# Nanobody variants against an RBP11-like dimerisation domain

Target, a DNA-directed RNA polymerase RBP11-like dimerisation domain from Opisthokonta: MTMNNDELREEFPRLKRVNEYQVSIGNEDHTLMNILRYSINKKCEDVEYCGYTIPHPSEQISLFNVQFRESYKQNSENVYAALIEGLEGVEMIGKRLLEEIENFNK

Starting nanobody (VHH), numbered sequentially along the chain: QVQLQESGGGLVQAGGSLRLSCAASGTDLIIVYMGWYRQAPGKERELVAGIRYFGTIDYADSVKSRFTISRDNAKNTVYLQMNSLKPEDTAVYYCAAQLLYDLNTLYWGQGTQVTVSS

Computed backbone of the complex, before any changes:
């Protein structure tokens, strides 16, 4: 049974472009930001700096920054591509752990 | 608005090597994922190897250590180096791509035949 679109929109973080280095991610904090930063830094060798801040904790908005090495153009499209690749890496962490749990029965 | 053109297929004896290429063309392309899939007659299409824009790679277990995927982002081209080929690698090999601005669609090439004879 799938959730309807309205329920999904209310529960998912909101992504907004801030500038050529930075996006904002609503309704997220250190939990997602830290693992996303870890995933990008581990997987994306062409990313020189990846970090985040939570400037106003009461507003539940995280600012996420990605800076590329000189070989890549610094623009929002490449930031989005890095985010997608990093998020896939987070998903794979969970998948790997699930597989290891299943292997306890071997 | 992307077209994928595979090349490099052919007939090769078991133990041999082939190198597949897939070039993407189109306007305003940011290709976040490119991959190689294969389909033998009567079987489902399966992932062989995939590579993301910044180089994260995934291989099917059956081809690990024998196949190497790489990509050249400047040319929007992905390569599959296939070594130690076996008859069971015989299939049509398809290039696939995912675009930044159309994440829910996987675009496909027309395929290139690889035939490995014993």
């Amino acid at each position: 049974m799938t959730m309807n679109n309205d329920e999904l929109r209310e529960e998912f973080p909101r992504l907004k472009r801030v500038n050529e280095y930075q996006v904002s991610i609503g309704n997220e904090d250190h939990t997602l930001m830290n693992i996303l930063r870890y995933s990008i830094n581990k997987k994306c060798e062409d990313v020189e700096y990846c970090g985040y801040t939570i400037p106003h904790p009461s507003e539940q908005i995280s600012l996420f920054n990605v800076q590329f090495r000189e070989s890549y153009k610094q623009n929002s499209e490449n930031v989005y591509a890095a985010l997608i690749e990093g998020l896939e890496g987070v998903e794979m962490i969970g998948k790997r752990l699930l597989e290891e749990i299943e292997n306890f029965n071997k | 608005q992307v077209q994928l053109q595979e090349s490099g297929g052919g007939l090769v004896q078991a133990g041999g090597s082939l190198r597949l290429s897939c070039a993407a063309s189109g306007t305003d392309l940011i290709i976040v994922y490119m991959g190689w899939y294969r389909q033998a007659p009567g079987k489902e299409r399966e992932l062989v190897a995939g590579i993301r824009y910044f180089g994260t790679i995934d291989y099917a277990d059956s081809v690990k250590s024998r196949f190497t995927i790489s990509r050249d982002n400047a040319k929007n081209t992905v390569y599959l180096q296939m070594n130690s080929l076996k008859p069971e690698d015989t299939a049509v090999y398809y290039c696939a791509a995912q675009l930044l601005y159309d994440l829910n669609t996987l675009y496909w090439g027309q395929g290139t035949q690889v035939t490995v004879s014993s």

## The site

Structures and outcomes here are all computed: each verdict on binding is a prediction resting on a modelled interface, and nothing has been measured.

The starting nanobody reaches the target with all three CDRs. The target surface combines acidic residues (E77, E85, E88) with apolar or aromatic ones (F68, Y72, Y80, A81, A82, I84). In CDR2, F54 packs among C44, F68, Y72, A81, A82 and E85, while R52 forms a salt bridge with E88. CDR1 packs through I30 and V32, and CDR3 through L100, Y101 and L103.

Each variant below is made from the parent sequence, meaning the best design so far.

## F to Y at position 54

This substitution is in the middle of CDR2. The variant ranks far worse, and the starting design remains the parent sequence. F54 packs against a largely apolar patch of the target and also bonds to E85 through its backbone. The model finds no dependable placement for Y54. A likely reason is that the added hydroxyl brings polarity into a patch that suits a plain aromatic ring.

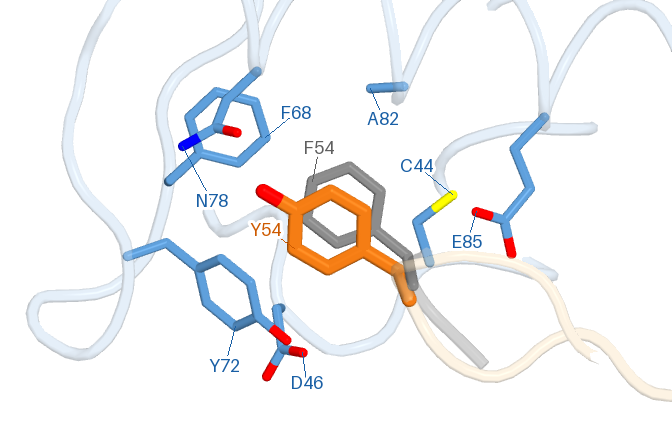
F to Y at position 54, with the old side chain in gray, the new one in orange and target residues including C44, F68, Y72 and E85 in blue. The close-ups each come from a single predicted structure, whose polar contacts are dashed; the text follows the consensus of the predictions, so the two can differ.

## G to M at position 55 and L to I at position 100

One substitution is in CDR2, the other in CDR3. Together they improve the modelled interface greatly, and this variant becomes the parent sequence. G55 offers only a backbone hydrogen bond to the target's E85; M55 keeps it and adds side-chain packing on E45. I100 retains L100's contacts with E77 and Y80 and adds A81. Nearby, the backbones of Y53 and F54 gain hydrogen bonds to E85 and E45. Extra apolar contact probably helps, but the two changes are never separated, so neither can claim the gain.

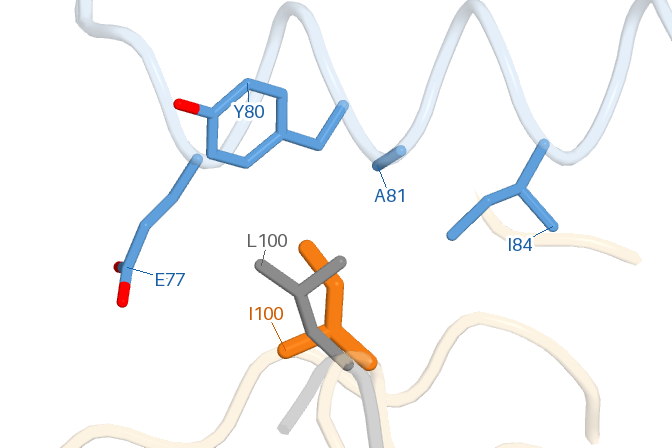
L to I at position 100, shown with target residues E77, Y80, A81 and I84.

## T to H at position 56

T56 is in CDR2, just after M55. With histidine here, predicted binding is strongly reduced, and the parent sequence stands. T56 is a small residue that contacts the target's E85 through both backbone and side chain. H56 has no confidently modelled position, so its own contacts cannot be read. The larger ring may simply not fit where threonine does.

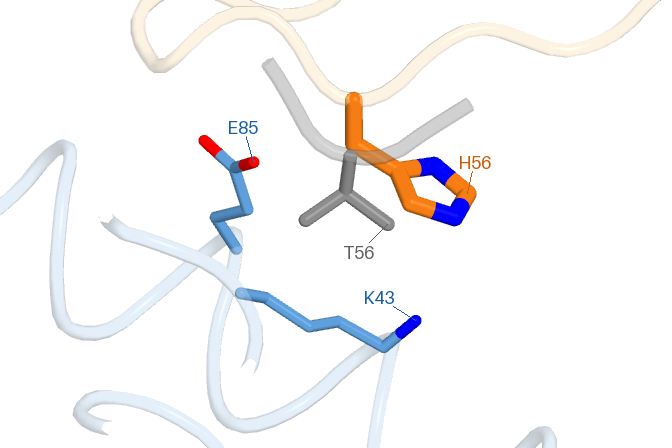
T to H at position 56, shown with target residues K43 and E85.

## L to V at position 103

This CDR3 substitution trims an apolar side chain. The predicted effect is strongly negative, and the variant is not carried forward. V103 still packs on the target's I84, as L103 does. The losses appear in CDR2: Y53 no longer bonds to E85, F54 no longer bonds to E45, and M55 leaves E45, although T56 gains a side-chain bond to the backbone of K43. The shorter side chain may support the interface less well, but the contacts do not show how a change in CDR3 reaches CDR2.

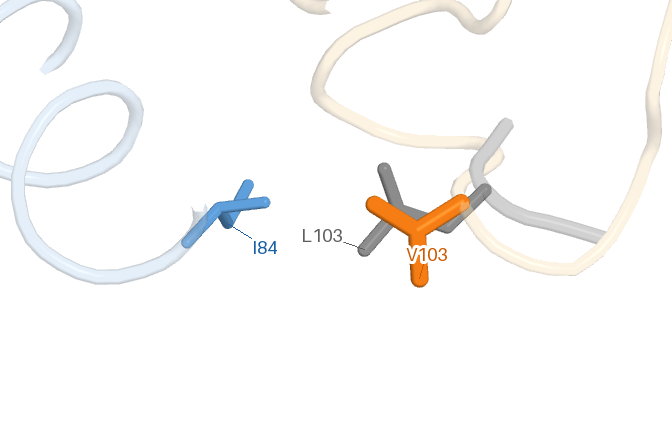
L to V at position 103, shown with target residue I84.

## L to K at position 29

Position 29 is in CDR1, beside I30. The variant ranks better and becomes the new parent sequence. L29 has no steady contact with the target, and K29 makes only a slight one, with E77. The neighbours change more: I30 gains a backbone hydrogen bond to E77 and packing on A81, and the T56 side chain bonds to the backbone of K43. Lysine's positive charge plausibly suits a site rich in glutamate.

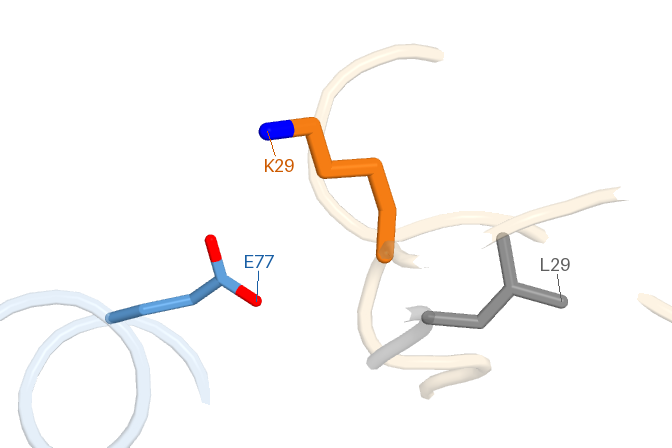
L to K at position 29, shown with target residue E77.

## R to F at position 52

This substitution replaces a charged CDR2 side chain with an aromatic one. The modelled interface deteriorates sharply, so R52 stays in the parent sequence. R52 packs on the target's E85 and E88 and forms a salt bridge with E88. F52 cannot form that bridge, and the model does not settle on a position for it. Losing a positive charge beside two glutamates is the likely cost.

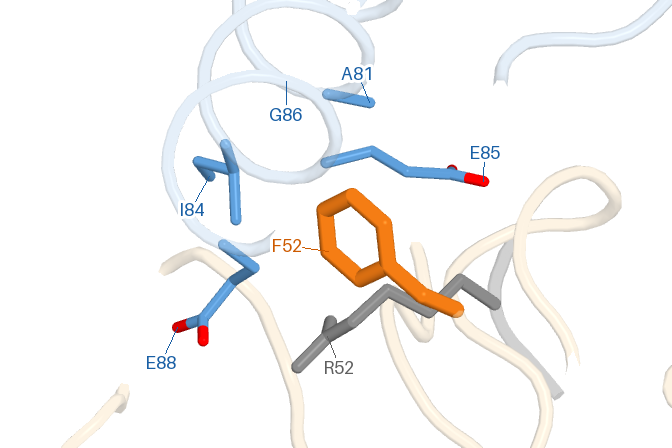
F in place of R at position 52, shown with target residues including E85 and E88.

## Y to L at position 53 and D to Y at position 58

Both substitutions are in CDR2. The pair ranks far worse, and the parent sequence is unchanged. Y53 packs on the target's Y72 and A81, bonds to N78 through its side chain, and bonds to Y72 and E85 through its backbone. L53 keeps only the backbone bond to E85. D58 has no steady contact, and Y58 merely grazes M92. I30 and T56 also lose contacts. The missing tyrosine is the obvious suspect, but this variant alone cannot assign the blame.

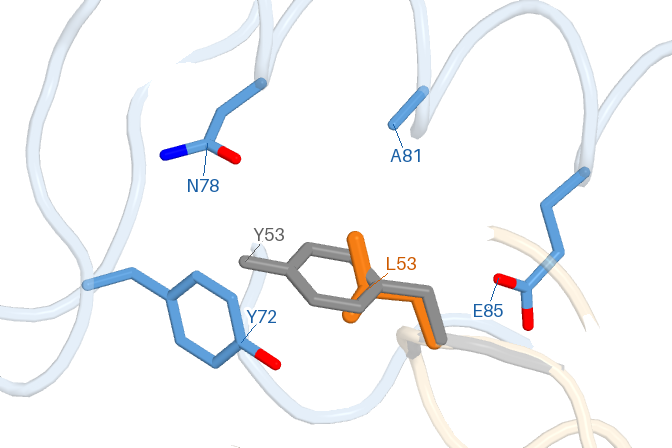
Y to L at position 53, from the variant that also carries D58Y, shown with target residues Y72, N78, A81 and E85.

## Y to L at position 53

Here the CDR2 substitution is made alone, with D58 intact. Predicted binding is again much reduced, and Y53 is retained. As before, L53 holds only the backbone bond to E85. I30 loses its bond to E77 and its packing on A81, and I100 loses its packing on E77. The change at position 53 is therefore enough for a large predicted loss. Leucine is apolar, but it has neither the aromatic ring nor the hydroxyl of tyrosine.

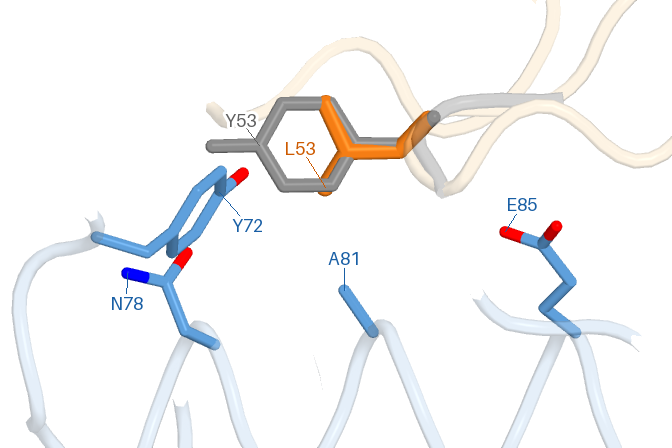
The single substitution Y to L at position 53, shown with target residues Y72, N78, A81 and E85.

## I to Y at position 30

This substitution enlarges an apolar CDR1 side chain. The variant ranks far worse, leaving the parent sequence as it was. I30 packs on the target's E77, N78 and A81 and bonds to E77 through its backbone. Y30 still packs on E77 and N78 and gains a hydrogen bond to N78, but it loses A81 and the backbone bond. Y53 also loses its bonds to Y72 and N78, and I100 its packing on Y80. The bulkier, more polar side chain probably disturbs a compact apolar fit.

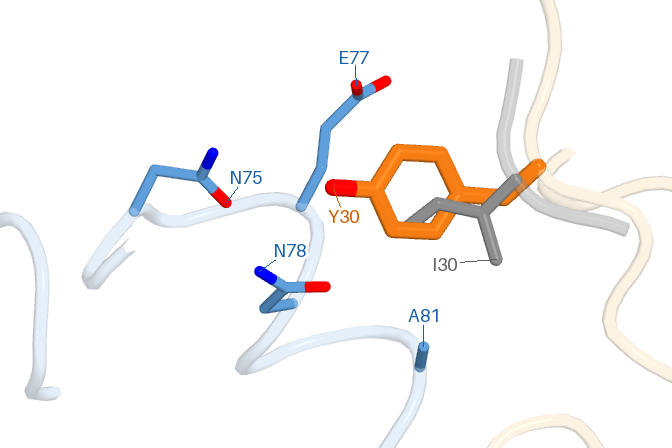
I to Y at position 30, shown with target residues N75, E77, N78 and A81.

## I to R at position 100

In CDR3, arginine replaces a branched apolar residue. The predicted effect is strongly negative, and I100 stays. I100 packs on the target's E77, Y80 and A81. R100 might be expected to favour E77, yet it has no reliable modelled position. A long charged side chain is probably a poor substitute for apolar packing on Y80 and A81.

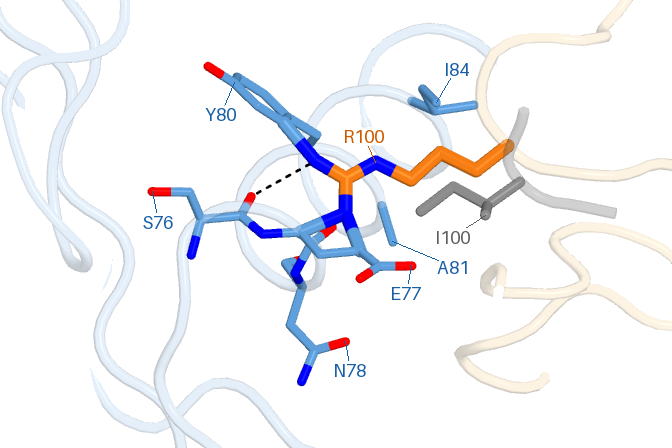
I to R at position 100, shown with target residues including E77, Y80, A81 and I84.

## K to N at position 29 and F to W at position 54

These substitutions fall in CDR1 and CDR2. Together they rank far worse, and neither is kept. K29 only grazes the target's E77, whereas F54 has broad packing plus backbone bonds to E45 and E85. Neither new residue is placed with confidence. Tryptophan may be too large for the space phenylalanine fills, though the paired edits leave the cause open.

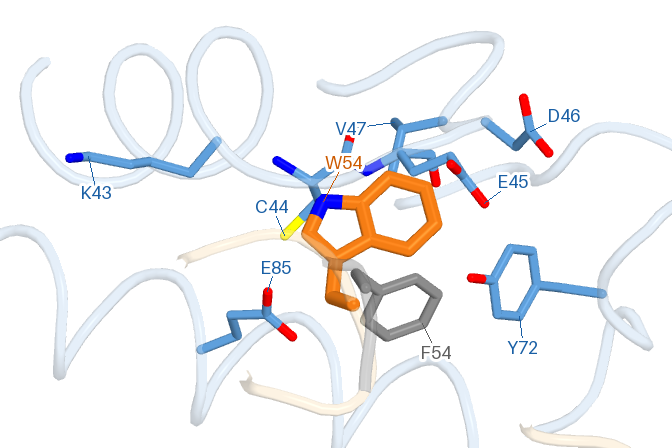
F to W at position 54, shown with target residues including C44, E45, Y72 and E85.

## R to K at position 52

This CDR2 substitution exchanges one positively charged side chain for another. The modelled interface improves, and K52 enters the parent sequence. K52 keeps the salt bridge with the target's E88 and the packing on E85, giving up only the packing on E88. Y53 gains packing on N78, while T56 loses its side-chain bond to E85. Retaining the charge fits the result, but the contacts do not clearly explain why lysine ranks above arginine.

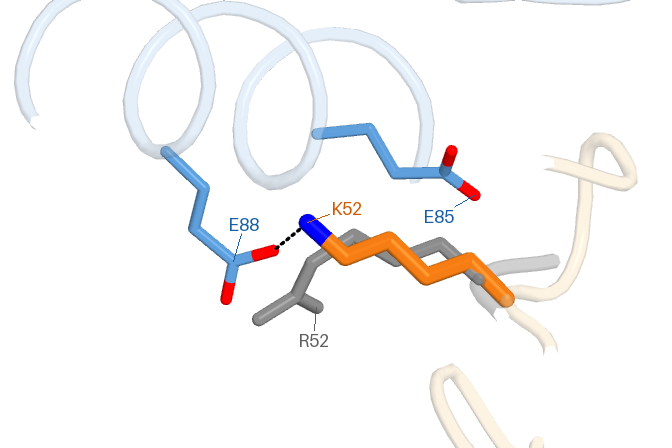
R to K at position 52, shown with target residues E85 and E88.

## K to E at position 52 and F to L at position 54

Two CDR2 positions change at once. The variant ranks far worse, and the parent sequence is kept. K52 has its salt bridge with the target's E88, and F54 its broad packing; neither replacement has a trustworthy pose. Glutamate would put negative charge near E85 and E88, a likely source of repulsion. How much the loss of the aromatic ring adds cannot be separated.

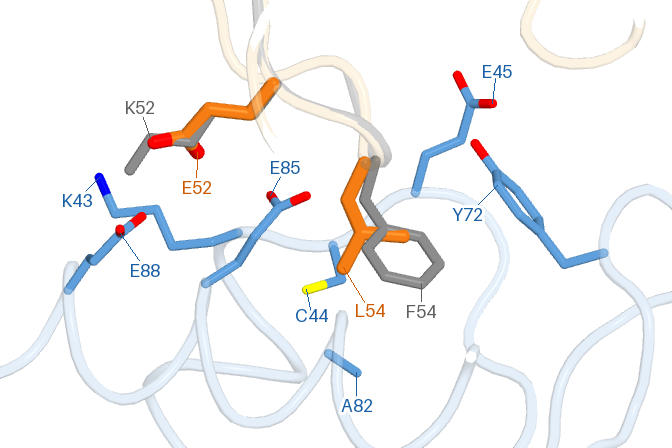
K to E at position 52 and F to L at position 54, shown with target residues including C44, Y72, E85 and E88.

## Y to L at position 53, now beside K52

The same CDR2 substitution is repeated in the updated parent sequence. Once more the variant ranks far worse, and Y53 remains. L53 keeps the backbone bond to the target's E85 but loses the contacts with Y72, N78 and A81. T56 swaps its bond to K43 for contacts with E85, and I30 again loses its bond to E77 and packing on A81. Changing the neighbour at position 52 does not make leucine an adequate stand-in for tyrosine.

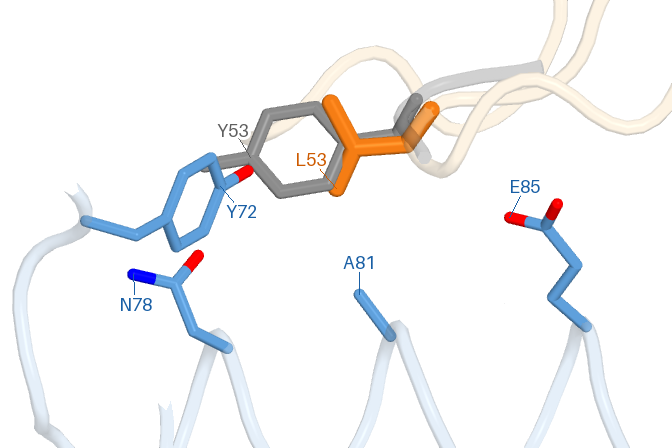
Y to L at position 53 in the K52 parent, shown with target residues Y72, N78, A81 and E85.

## F to R at position 54 and Y to H at position 101

This variant joins a CDR2 substitution to one in CDR3. Predicted binding is greatly reduced, so both original residues stay. F54 fills the mostly apolar patch, and Y101 packs on the target's E77 and Y80 and bonds to E77. Neither R54 nor H101 is confidently placed. Charge in the F54 patch is a plausible problem, but the loss cannot be divided between the two.

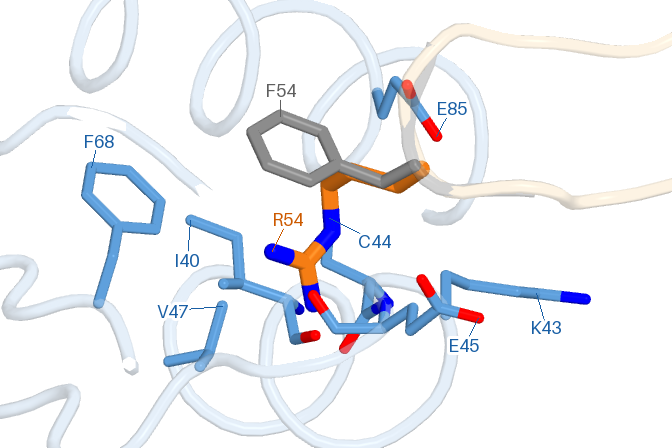
F to R at position 54, shown with target residues including C44, E45, F68 and E85.

## F to D at position 54 and I to T at position 100

Both substitutions, in CDR2 and CDR3, replace an apolar side chain with a more polar one. The variant ranks far worse and is set aside. F54 and I100 together pack on a long stretch of the target, from C44 and F68 to Y80 and I84. No firm position emerges for D54 or T100. Lost apolar packing is the probable reason, and D54 would also bring negative charge close to E45 and E85.

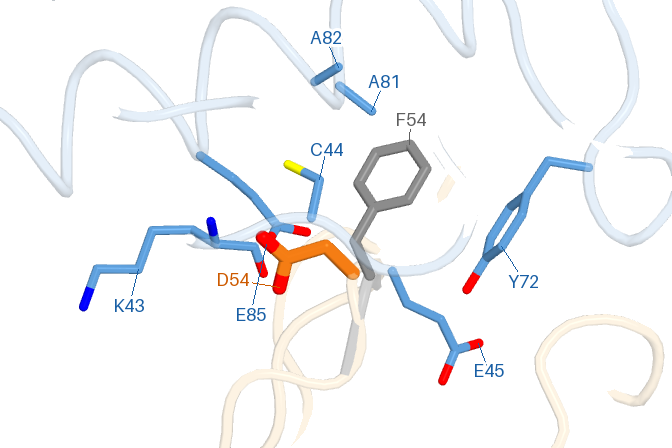
F to D at position 54, shown with target residues including C44, E45, Y72, A82 and E85.

## F to M at position 54

Here CDR2 keeps an apolar side chain but loses the aromatic ring. The variant ranks worse, though not drastically so, and F54 is retained. M54 still packs on the target's C44, F68, A81, A82 and E85 and keeps the backbone bond to E85. It loses Y72 and the backbone bond to E45, while Y53 loses its contacts with Y72 and M55 its packing on E45. Methionine seems to meet the need for apolar bulk but not for an aromatic ring.

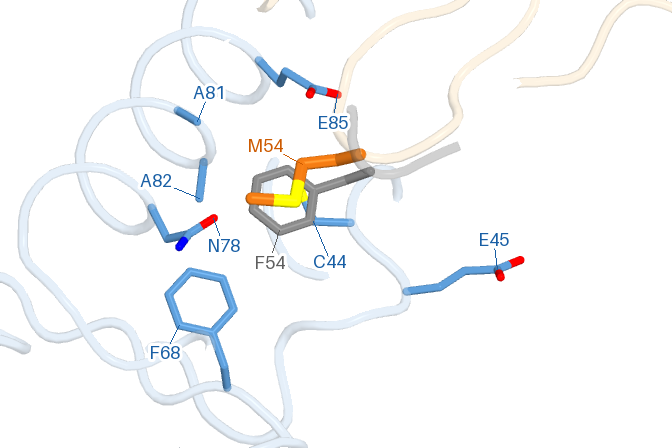
F to M at position 54, shown with target residues including C44, E45, F68, A82 and E85.

## F to K at position 54 and I to H at position 100

This pair again changes CDR2 and CDR3 together. The modelled interface deteriorates severely, and the parent sequence stands. F54 and I100 supply apolar packing on the target; K54 and H100 have no dependable placement. Lysine's charge probably suits the F54 patch poorly, despite the glutamates nearby, but the share due to H100 is unknown.

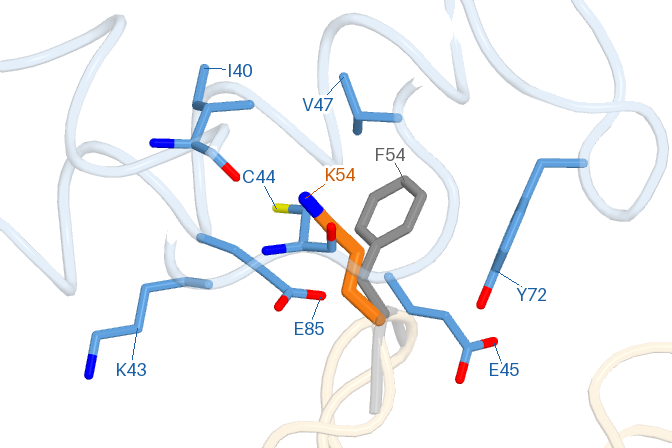
F to K at position 54, shown with target residues including C44, E45, Y72 and E85.

## The final design

The overall best design carries K29, K52, M55 and I100, and it ranks far better than the starting nanobody. Its modelled interface is confident, but whether it really binds is unknown.

Final nanobody: QVQLQESGGGLVQAGGSLRLSCAASGTDKIIVYMGWYRQAPGKERELVAGIKYFMTIDYADSVKSRFTISRDNAKNTVYLQMNSLKPEDTAVYYCAAQLIYDLNTLYWGQGTQVTVSS

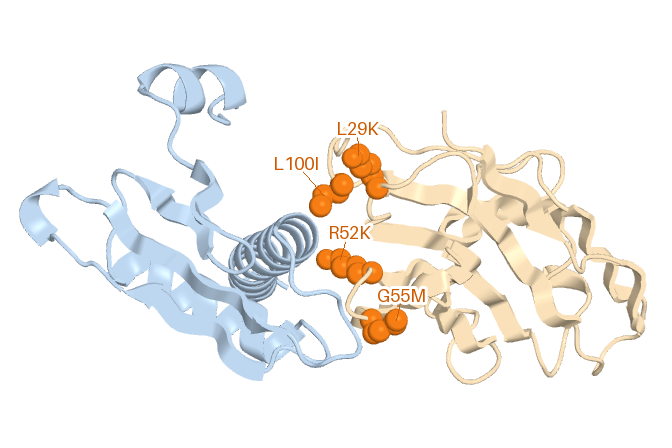
The whole final complex, with the target in pale blue, the binder in pale orange and the side chains that differ from the start as orange spheres.

## What this target wants from a binder

The predictions favour a CDR2 centred on F54, whose aromatic ring packs among C44, F68, Y72, A81 and A82. Tyrosine alone is strongly disfavoured there, and methionine alone is a milder step down. Tryptophan, leucine, arginine, aspartate and lysine also rank far worse, but each was tested alongside another change.

Beside it, position 53 needs tyrosine: leucine loses the contacts with Y72, N78 and A81 and fails to match it in either parent. Position 52 calls for positive charge facing E85 and E88, with lysine ranked above arginine and phenylalanine far below; glutamate also fares badly, though only in a pair. T56 is better left small than changed to histidine.

The flanking loops favour compact apolar side chains: isoleucine rather than tyrosine at position 30, and leucine rather than valine at 103. At position 100, isoleucine is far preferable to arginine, while its advantage over leucine is tied to the arrival of M55. Lysine at position 29 brings a modest predicted gain near E77.

The main things to avoid are charge or added polarity in the F54 patch, loss of positive charge opposite E85 and E88, and the assumption that a similar side chain will do. F to Y at position 54 and L to V at position 103 are both small changes with large predicted costs.